Biochemist: The site on this target, a MoaD/ThiS family protein from Nitrososphaerota, poses a mixed problem. Leucines and isoleucines on its helices want greasy partners, yet lysines, acids and polar loops sit right among them. How does an antibody serve both? Here are the sequences, possibly only one domain in the target's case, with each antibody chain numbered straight through from its first residue.
Target: MMAVHEDSMIKVSVDYVALIADLMSKHREIIELPRGSSVKDLINKLVARSNGLKDILQEIGVIVIVNGLSSKSNKVLNDGDKVVLLPPASGG
Starting antibody, heavy and light variable domains: VH: EVQLVESGGGLVQPGGSLRLSCAASGYDIDDNKMHWVRQAPGKGLEWVGMIFPMDGDIRFNPNFKDRFTISADTSKNTAYLQMNSLRAEDTAVYYCATPGGPYRGMGYWGQGTLVTVSS VL: DIQMTQSPSSLSASVGDRVTITCKSSQSLLFKYIGKDRLAWYQQKPGKAPKLLIYWATSLASGVPSRFSGSGSGTDFTLTISSLQPEDFATYYCQQHRNGVATFGQGTKVEIK

In silico complex, binder last:
Amino acid sequence: MMAVHEDSMIKVSVDYVALIADLMSKHREIIELPRGSSVKDLINKLVARSNGLKDILQEIGVIVIVNGLSSKSNKVLNDGDKVVLLPPASGG
Amino acid sequence: EVQLVESGGGLVQPGGSLRLSCAASGYDIDDNKMHWVRQAPGKGLEWVGMIFPMDGDIRFNPNFKDRFTISADTSKNTAYLQMNSLRAEDTAVYYCATPGGPYRGMGYWGQGTLVTVSS
Amino acid sequence: DIQMTQSPSSLSASVGDRVTITCKSSQSLLFKYIGKDRLAWYQQKPGKAPKLLIYWATSLASGVPSRFSGSGSGTDFTLTISSLQPEDFATYYCQQHRNGVATFGQGTKVEIK
Repeated sequence: MMAVHEDSMIKVSVDYVALIADLMSKHREIIELPRGSSVKDLINKLVARSNGLKDILQEIGVIVIVNGLSSKSNKVLNDGDKVVLLPPASGG
Repeated sequence: EVQLVESGGGLVQPGGSLRLSCAASGYDIDDNKMHWVRQAPGKGLEWVGMIFPMDGDIRFNPNFKDRFTISADTSKNTAYLQMNSLRAEDTAVYYCATPGGPYRGMGYWGQGTLVTVSS
Repeated sequence: DIQMTQSPSSLSASVGDRVTITCKSSQSLLFKYIGKDRLAWYQQKPGKAPKLLIYWATSLASGVPSRFSGSGSGTDFTLTISSLQPEDFATYYCQQHRNGVATFGQGTKVEIK
């Protein structure tokens, strides 16, 4: 099995804010991803675990902040990155 | 400024195929839904389907099942509508449309591209 | 499968009239997570792409005159034009987006006398 080695994995911390924290029933967790994974890969891993988060993503979207900067889905994540997920502002 | 430009429309024979393109600028299609909507002459708006590249979701109006496919090339910021087994009733102006940002309805539309299916 | 039914299919009115157009869905459009309905209204003039007027049932889109308003919830929705202007003759569509599917109503043509 060549898919997973410890050098081939990264760990990111994910903070859940407001409605998203309620959906995930927690405020923070550590997520392990293959090296080279993007924000898109992280989001898809999380929505697989929560139908509520999937509904939010589909209907209104999710704002993703990586290390304090708003990020697009194709941003590549690095080991130790701090990711924040929050709902978009209403009306916007 | 968000702009959508459809292309690829034209005259095609029944049973033929055609690929429409929707080139986007002013936003990243990877993060946003892209819808295809058509309007036959003198008729109302009909949703064809959508792609959401963020999670890979693709959905169709059941009326087009198995004849149409939707795809995107995020490196070109372009969405596609592949239409196969075309029929006369597929004659319509085809629009692409996107909400952009938090969903606010389809706020941005292209100008449309005409597809005419006739023998 | 959510059906959208608009009424009337057409109407004629004078400049200054108050116009209402209704839209009914076969199922609730309420999005429970934000308490808003997944319903939009569009205006379309001949030869032009549709223009978004109202989103989330009641929110006015940017640049849309304040004489347009949306109301209703659940399955029953209304577009109101408080004082019809000559430029408002057009066809109006409601559209739902529950479950990632977009369904348009059949349209309401508004003609100005």

Structural biologist: One caution first. The structures come from a prediction model, and so do the effects on binding, which are reasonable guesses and not measurements.

Biochemist: Then take heavy G56→N. G56 is in CDR-H2 and has no lasting contact with the target. What would you expect this change to do to the strength of binding, if anything?

Structural biologist: Probably nothing, by the prediction, so the working design stays as it is. The new N56 does hydrogen-bond to the target's K40, and neighbouring heavy D55 picks up a salt bridge with the target's K54. My inference is that exposed lysines already bond well with water, so swapping that water for a polar side chain gains little.

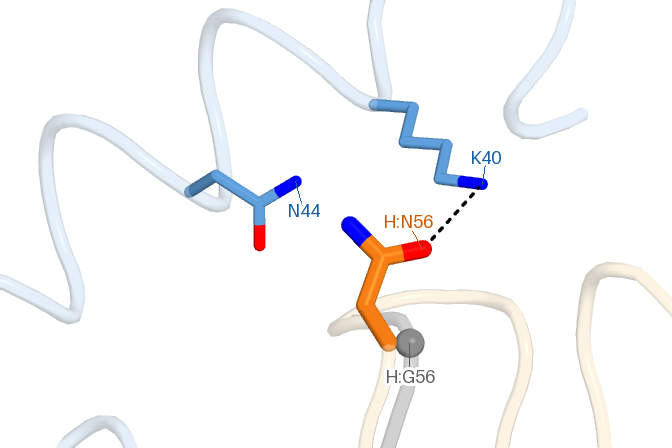
Heavy G56→N, with the old side chain in gray, the new one in orange and the target's K40 and N44 in blue. In every panel, a dashed line is a polar contact in that particular model; only those that persist from model to model count as bonds in the text.

Biochemist: Next, light Y33→G/K36→Q, both in CDR-L1. Y33 lies against the target's L19, L23, G52, D55 and I56, while K36 only comes near S90. What's the binding outcome?

Structural biologist: A predicted reduction, so neither change is kept. G33 and Q36 both end up without a lasting contact. Several heavy-chain contacts go too, including the K33 hydrogen bond to the Q58 side chain. The likely reason is the loss of a large aromatic ring from a greasy patch, though the two changes came together and can't be separated here.

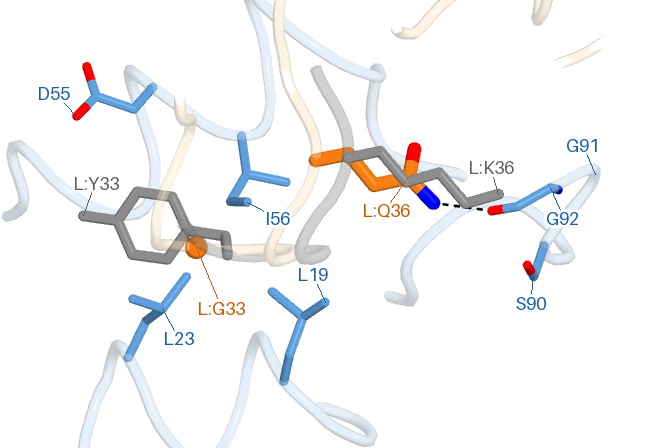
Light Y33→G and K36→Q, with the target's L19, L23, D55, I56, S90, G91 and G92.

Biochemist: Light Y55 is a framework residue whose side chain hydrogen-bonds to the backbone of the target's G91. Would Y55→F strengthen how the binder grips the target?

Structural biologist: No, predicted binding stays roughly where it was, and the working design keeps Y55. F55 lacks the hydroxyl, and with it goes the contact. That bond probably contributes little, perhaps because water can take its place.

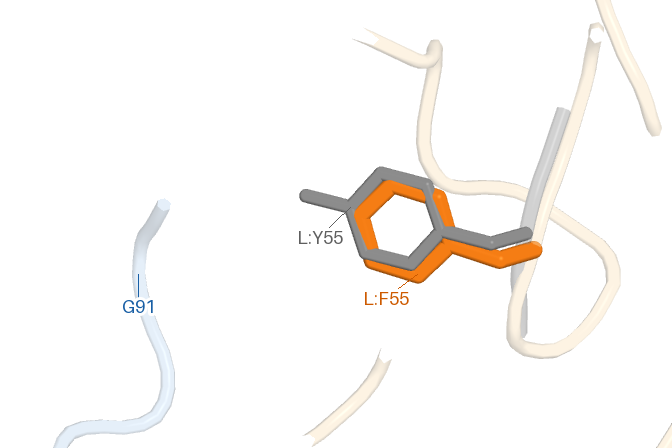
Light Y55→F, with the target's G91.

Biochemist: Now a heavy-chain pair, P53→L/Y103→H. The backbone of P53, in CDR-H2, hydrogen-bonds to the target's K40. Y103, in CDR-H3, only skirts E59 and I60. Would this candidate be preferred over the working design?

Structural biologist: Yes, it is predicted to bind better, and both changes are carried forward. L53 keeps the backbone bond to K40, and the H103 side chain now hydrogen-bonds to the backbone of the target's A89. Heavy D55 also comes to rest against L57. The contacts don't say which change matters more, and a few older ones are lost along the way.

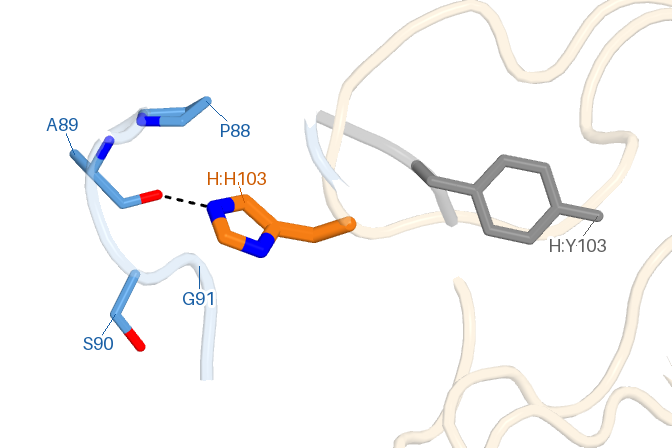
Heavy Y103→H, with the old binder laid onto the new pose and the target's P88, A89, S90 and G91.

Biochemist: Consider heavy P102→V with light Y33→N. P102, in CDR-H3, touches the target's I60 and P88. In the working design Y33 lies against L23, G52 and I56. What would you expect this pair to do to the strength of binding?

Structural biologist: Probably weaken it, according to the model, so both are dropped. V102 keeps P88 but loses I60, and N33 keeps only I56. A small polar side chain fills a greasy patch less well than a tyrosine, which would also fit the earlier glycine candidate. Still, P102→V may share the blame.

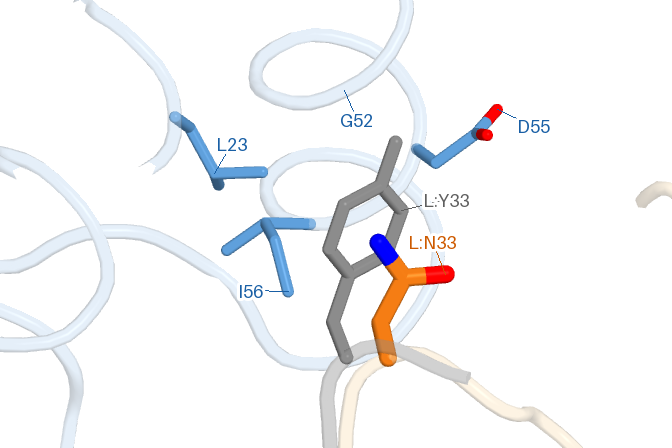
Light Y33→N, with the target's L23, G52, D55 and I56.

Biochemist: What about heavy H103→S/light Y55→L? H103 has its hydrogen bond to the backbone of A89, and light Y55 is now merely close to G91. What's the binding outcome?

Structural biologist: No meaningful shift is predicted, and the working design is unchanged. Neither S103 nor L55 holds a lasting contact, though heavy R104 moves against the target's E59. So the H103 bond to A89 looks dispensable here, perhaps because it is a single polar contact that water can replace.

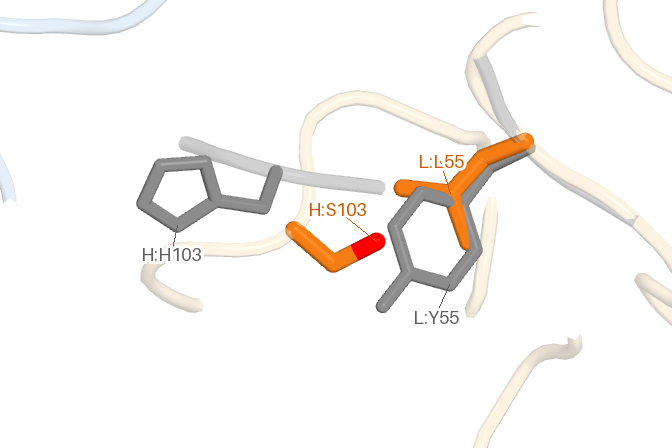
Heavy H103→S and light Y55→L, with the old binder laid onto the new pose and no target residue close enough to be drawn.

Biochemist: Heavy K33, in CDR-H1, lies along the target's Q58 and hydrogen-bonds to both its side chain and its backbone. Light S59 touches nothing on the target. Would heavy K33→E/light S59→L strengthen the grip?

Structural biologist: No, it is predicted to weaken the grip by a large margin, and the working design stands. E33 is shorter and oppositely charged, and it only comes near Q58. Heavy D55 loses its hydrogen bond to Q58 as well. L59 makes no contact either, so suspicion falls on losing the lysine, although the pair was not split.

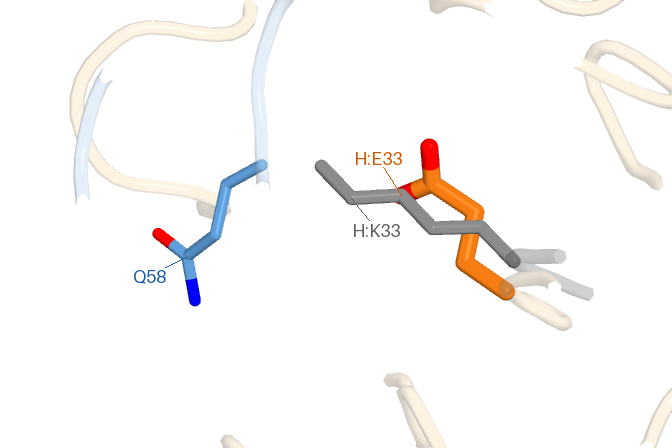
Heavy K33→E, with the target's Q58.

Biochemist: Staying with the target's Q58, heavy D57 in CDR-H2 hydrogen-bonds to it. Would the heavy D57→G candidate be preferred over the working design?

Structural biologist: No, the working design is predicted to bind far better, and D57 stays. G57 has no side chain to reach the target, and heavy K33 loses its bond to the Q58 side chain too. This is a single change, so the drop belongs to it. Probably D57 and K33 hold Q58 together, and removing one unsettles the other.

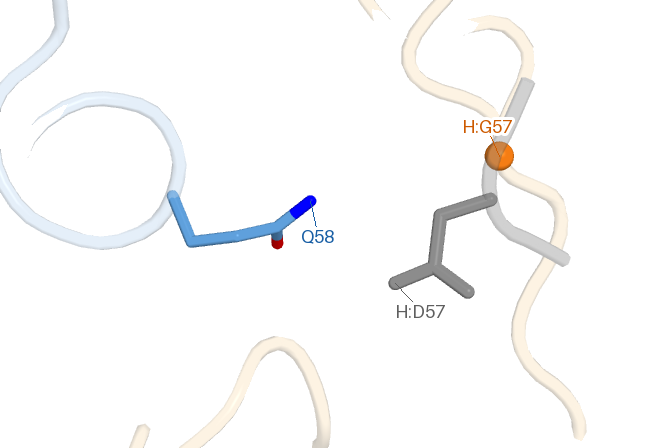
Heavy D57→G, with the target's Q58.

Biochemist: Here G56→N returns, paired with G101→F in CDR-H3, both on the heavy chain. Neither glycine has a lasting contact with the target. What would you expect the pair to do to the strength of binding?

Structural biologist: Probably strengthen it, the model says, and both changes enter the working design. N56 again hydrogen-bonds to K40, while F101 settles against the target's G61, V62, I63 and P88. Since N56 alone made no difference in the starting design, the greasy ring at 101 is the likelier source, but G101→F was never tried by itself.

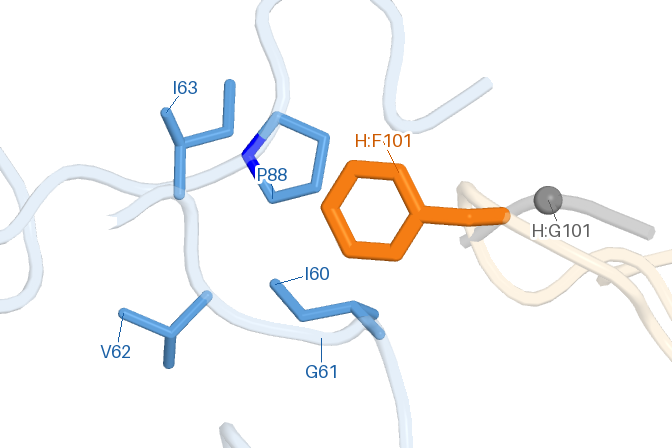
Heavy G101→F, with the target's I60, G61, V62, I63 and P88.

Biochemist: Now heavy L53→E/light K36→H. L53 meets the target's K40 through its backbone, and K36 has no lasting contact. What's the binding outcome?

Structural biologist: A predicted reduction, so neither is kept. That is striking, because E53 keeps the backbone bond and adds a salt bridge to K40. H36 still touches nothing, and light W56 loses its contact with the target's E59. The contacts don't really explain the result; one possibility is that burying a charge costs more than the salt bridge returns.

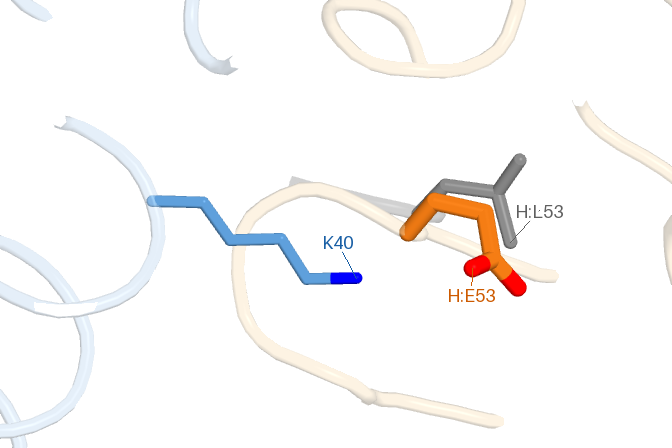
Heavy L53→E, with the target's K40.

Biochemist: Heavy D55, in CDR-H2, has a salt bridge with the target's K54, a hydrogen bond to Q58 and a contact with L57. Would D55→L strengthen how the binder grips the target?

Structural biologist: Yes, it is predicted to strengthen binding, and L55 joins the working design. It gives up both polar bonds and lies against L57 and Q58, while heavy F52 and M54 back away from L57. My inference is that a greasy side chain suits L57 better than a charged one does, enough to outweigh a salt bridge at the surface.

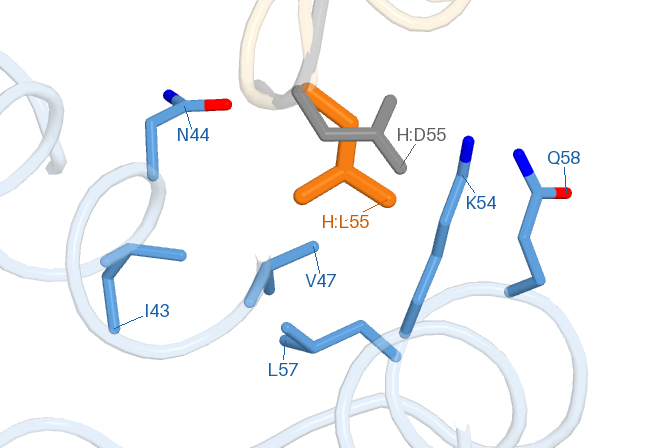
Heavy D55→L, with the target's I43, N44, V47, K54, L57 and Q58.

Biochemist: Take heavy M106→F with light N99→G. M106, in CDR-H3, has no lasting contact, and N99, in CDR-L3, hydrogen-bonds to the target's E59 through its backbone. Would this candidate be preferred over the working design?

Structural biologist: No; neither is predicted to bind better, so the working design is unchanged. F106 still reaches nothing, and G99 keeps the bond to E59. That makes sense, since a backbone contact can survive the loss of the side chain.

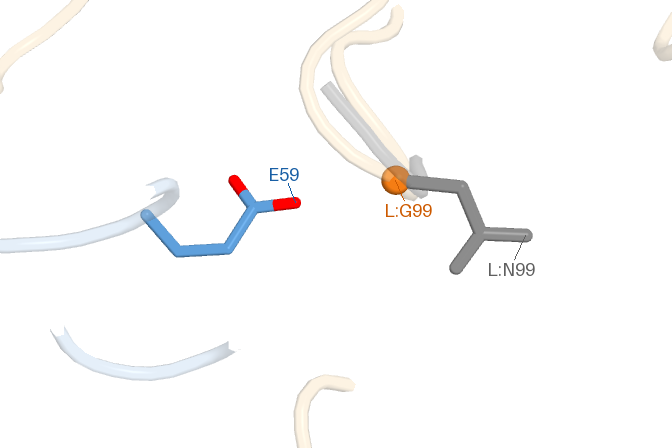
Light N99→G, with the target's E59.

Biochemist: Next, heavy D30→N/light G100→N. The backbone of D30 hydrogen-bonds to the target's S73, and G100 only comes near Q58 and E59. What would you expect them to do to the strength of binding?

Structural biologist: Probably nothing, as predicted, and neither is adopted. N30 keeps the backbone bond, so the lost charge seems to matter little. N100 now lies against Q58, but heavy K33 loses its bond to that side chain, so the gain and the loss may cancel.

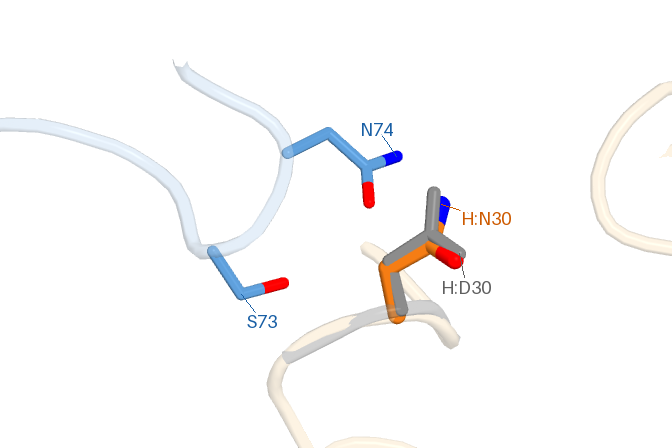
Heavy D30→N, with the target's S73 and N74.

Biochemist: And light G100→N on its own, starting from the same loose approach to Q58 and E59? What's the binding outcome?

Structural biologist: No meaningful shift is predicted, and G100 stays. N100 again rests against Q58, and K33 again gives up its bond to the Q58 side chain. The same trade appears without the change at D30, so it belongs to N100.

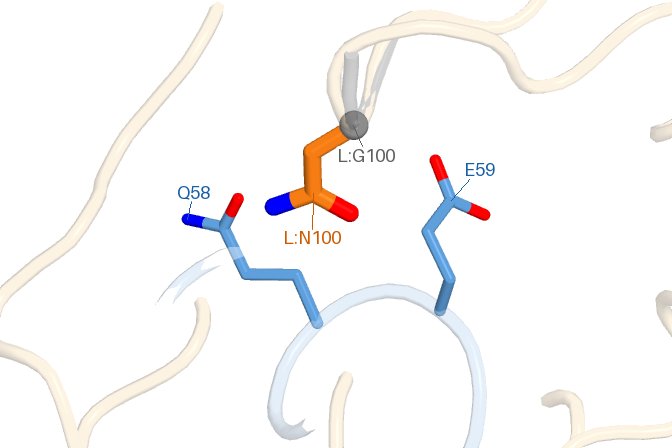
Light G100→N, with the target's Q58 and E59.

Biochemist: Now heavy L55→I/light F31→Y. L55 touches the target's L57 and Q58, and F31, in CDR-L1, lies against D55, I56 and E59. Would this pair strengthen the grip?

Structural biologist: No, predicted binding stays roughly where it was, and the working design keeps L55 and F31. I55 holds L57 and Q58 and also reaches K54. Y31 keeps all of F31's contacts and adds a hydrogen bond to the target's D55. Both swaps are close in size and character, which probably explains the small effect.

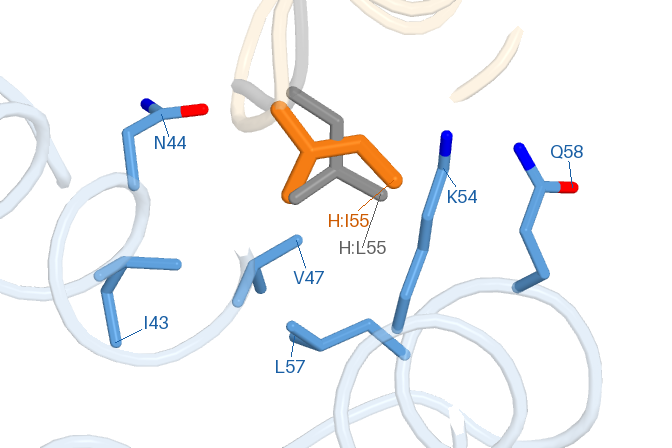
Heavy L55→I, with the target's I43, N44, V47, K54, L57 and Q58.

Biochemist: So which design comes out on top?

Structural biologist: The one carrying five heavy-chain changes, P53→L, D55→L, G56→N, G101→F and Y103→H, with the light chain untouched. It is predicted to bind far better than the starting antibody, and the model is confident about the interface.
Final antibody, heavy and light variable domains: VH: EVQLVESGGGLVQPGGSLRLSCAASGYDIDDNKMHWVRQAPGKGLEWVGMIFLMLNDIRFNPNFKDRFTISADTSKNTAYLQMNSLRAEDTAVYYCATPGFPHRGMGYWGQGTLVTVSS VL: DIQMTQSPSSLSASVGDRVTITCKSSQSLLFKYIGKDRLAWYQQKPGKAPKLLIYWATSLASGVPSRFSGSGSGTDFTLTISSLQPEDFATYYCQQHRNGVATFGQGTKVEIK

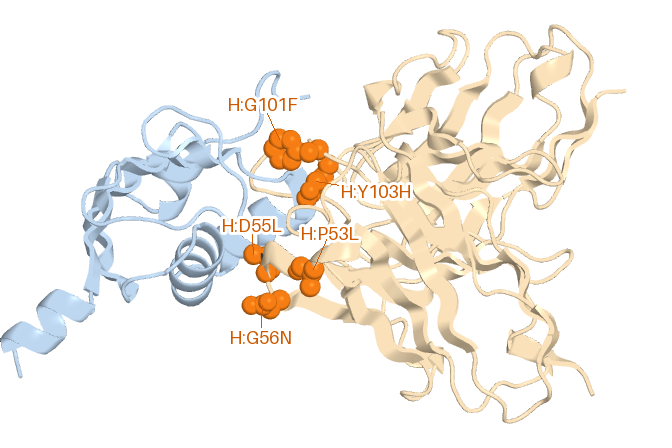
The whole final complex, with the target in pale blue, the binder in pale orange and the side chains that differ from the start as orange spheres.

Biochemist: What does this target want from a binder, then?

Structural biologist: The predictions favor polar anchors around the target's Q58 and greasy side chains beside them. Heavy D57 is the clearest anchor, since glycine there costs a great deal by itself. Heavy K33 looks just as important, and an acid there is best avoided, though that candidate carried a second change.

Biochemist: And the greasy part?

Structural biologist: Leucine at heavy 55 is favored over aspartate, facing the target's L57, and isoleucine seems to serve as well. Phenylalanine at heavy 101 is the likely gain against V62, I63 and P88. Light Y33 should stay a large aromatic, because glycine and asparagine both came with losses, each alongside another change. At heavy 53, leucine arrived in a favorable pair and glutamate in an unfavorable one, so an acid is a poor bet there even with K40 in reach.

Biochemist: Where is there freedom?

Structural biologist: Light 55, 99 and 100 and heavy 30 tolerate the swaps tried, and light 31 seems to accept either phenylalanine or tyrosine. The broader lesson is to avoid counting bonds. By these predictions, new polar contacts to the target's K40 or A89 guarantee nothing, while losing the hold on Q58 or the greasy contacts tends to be costly.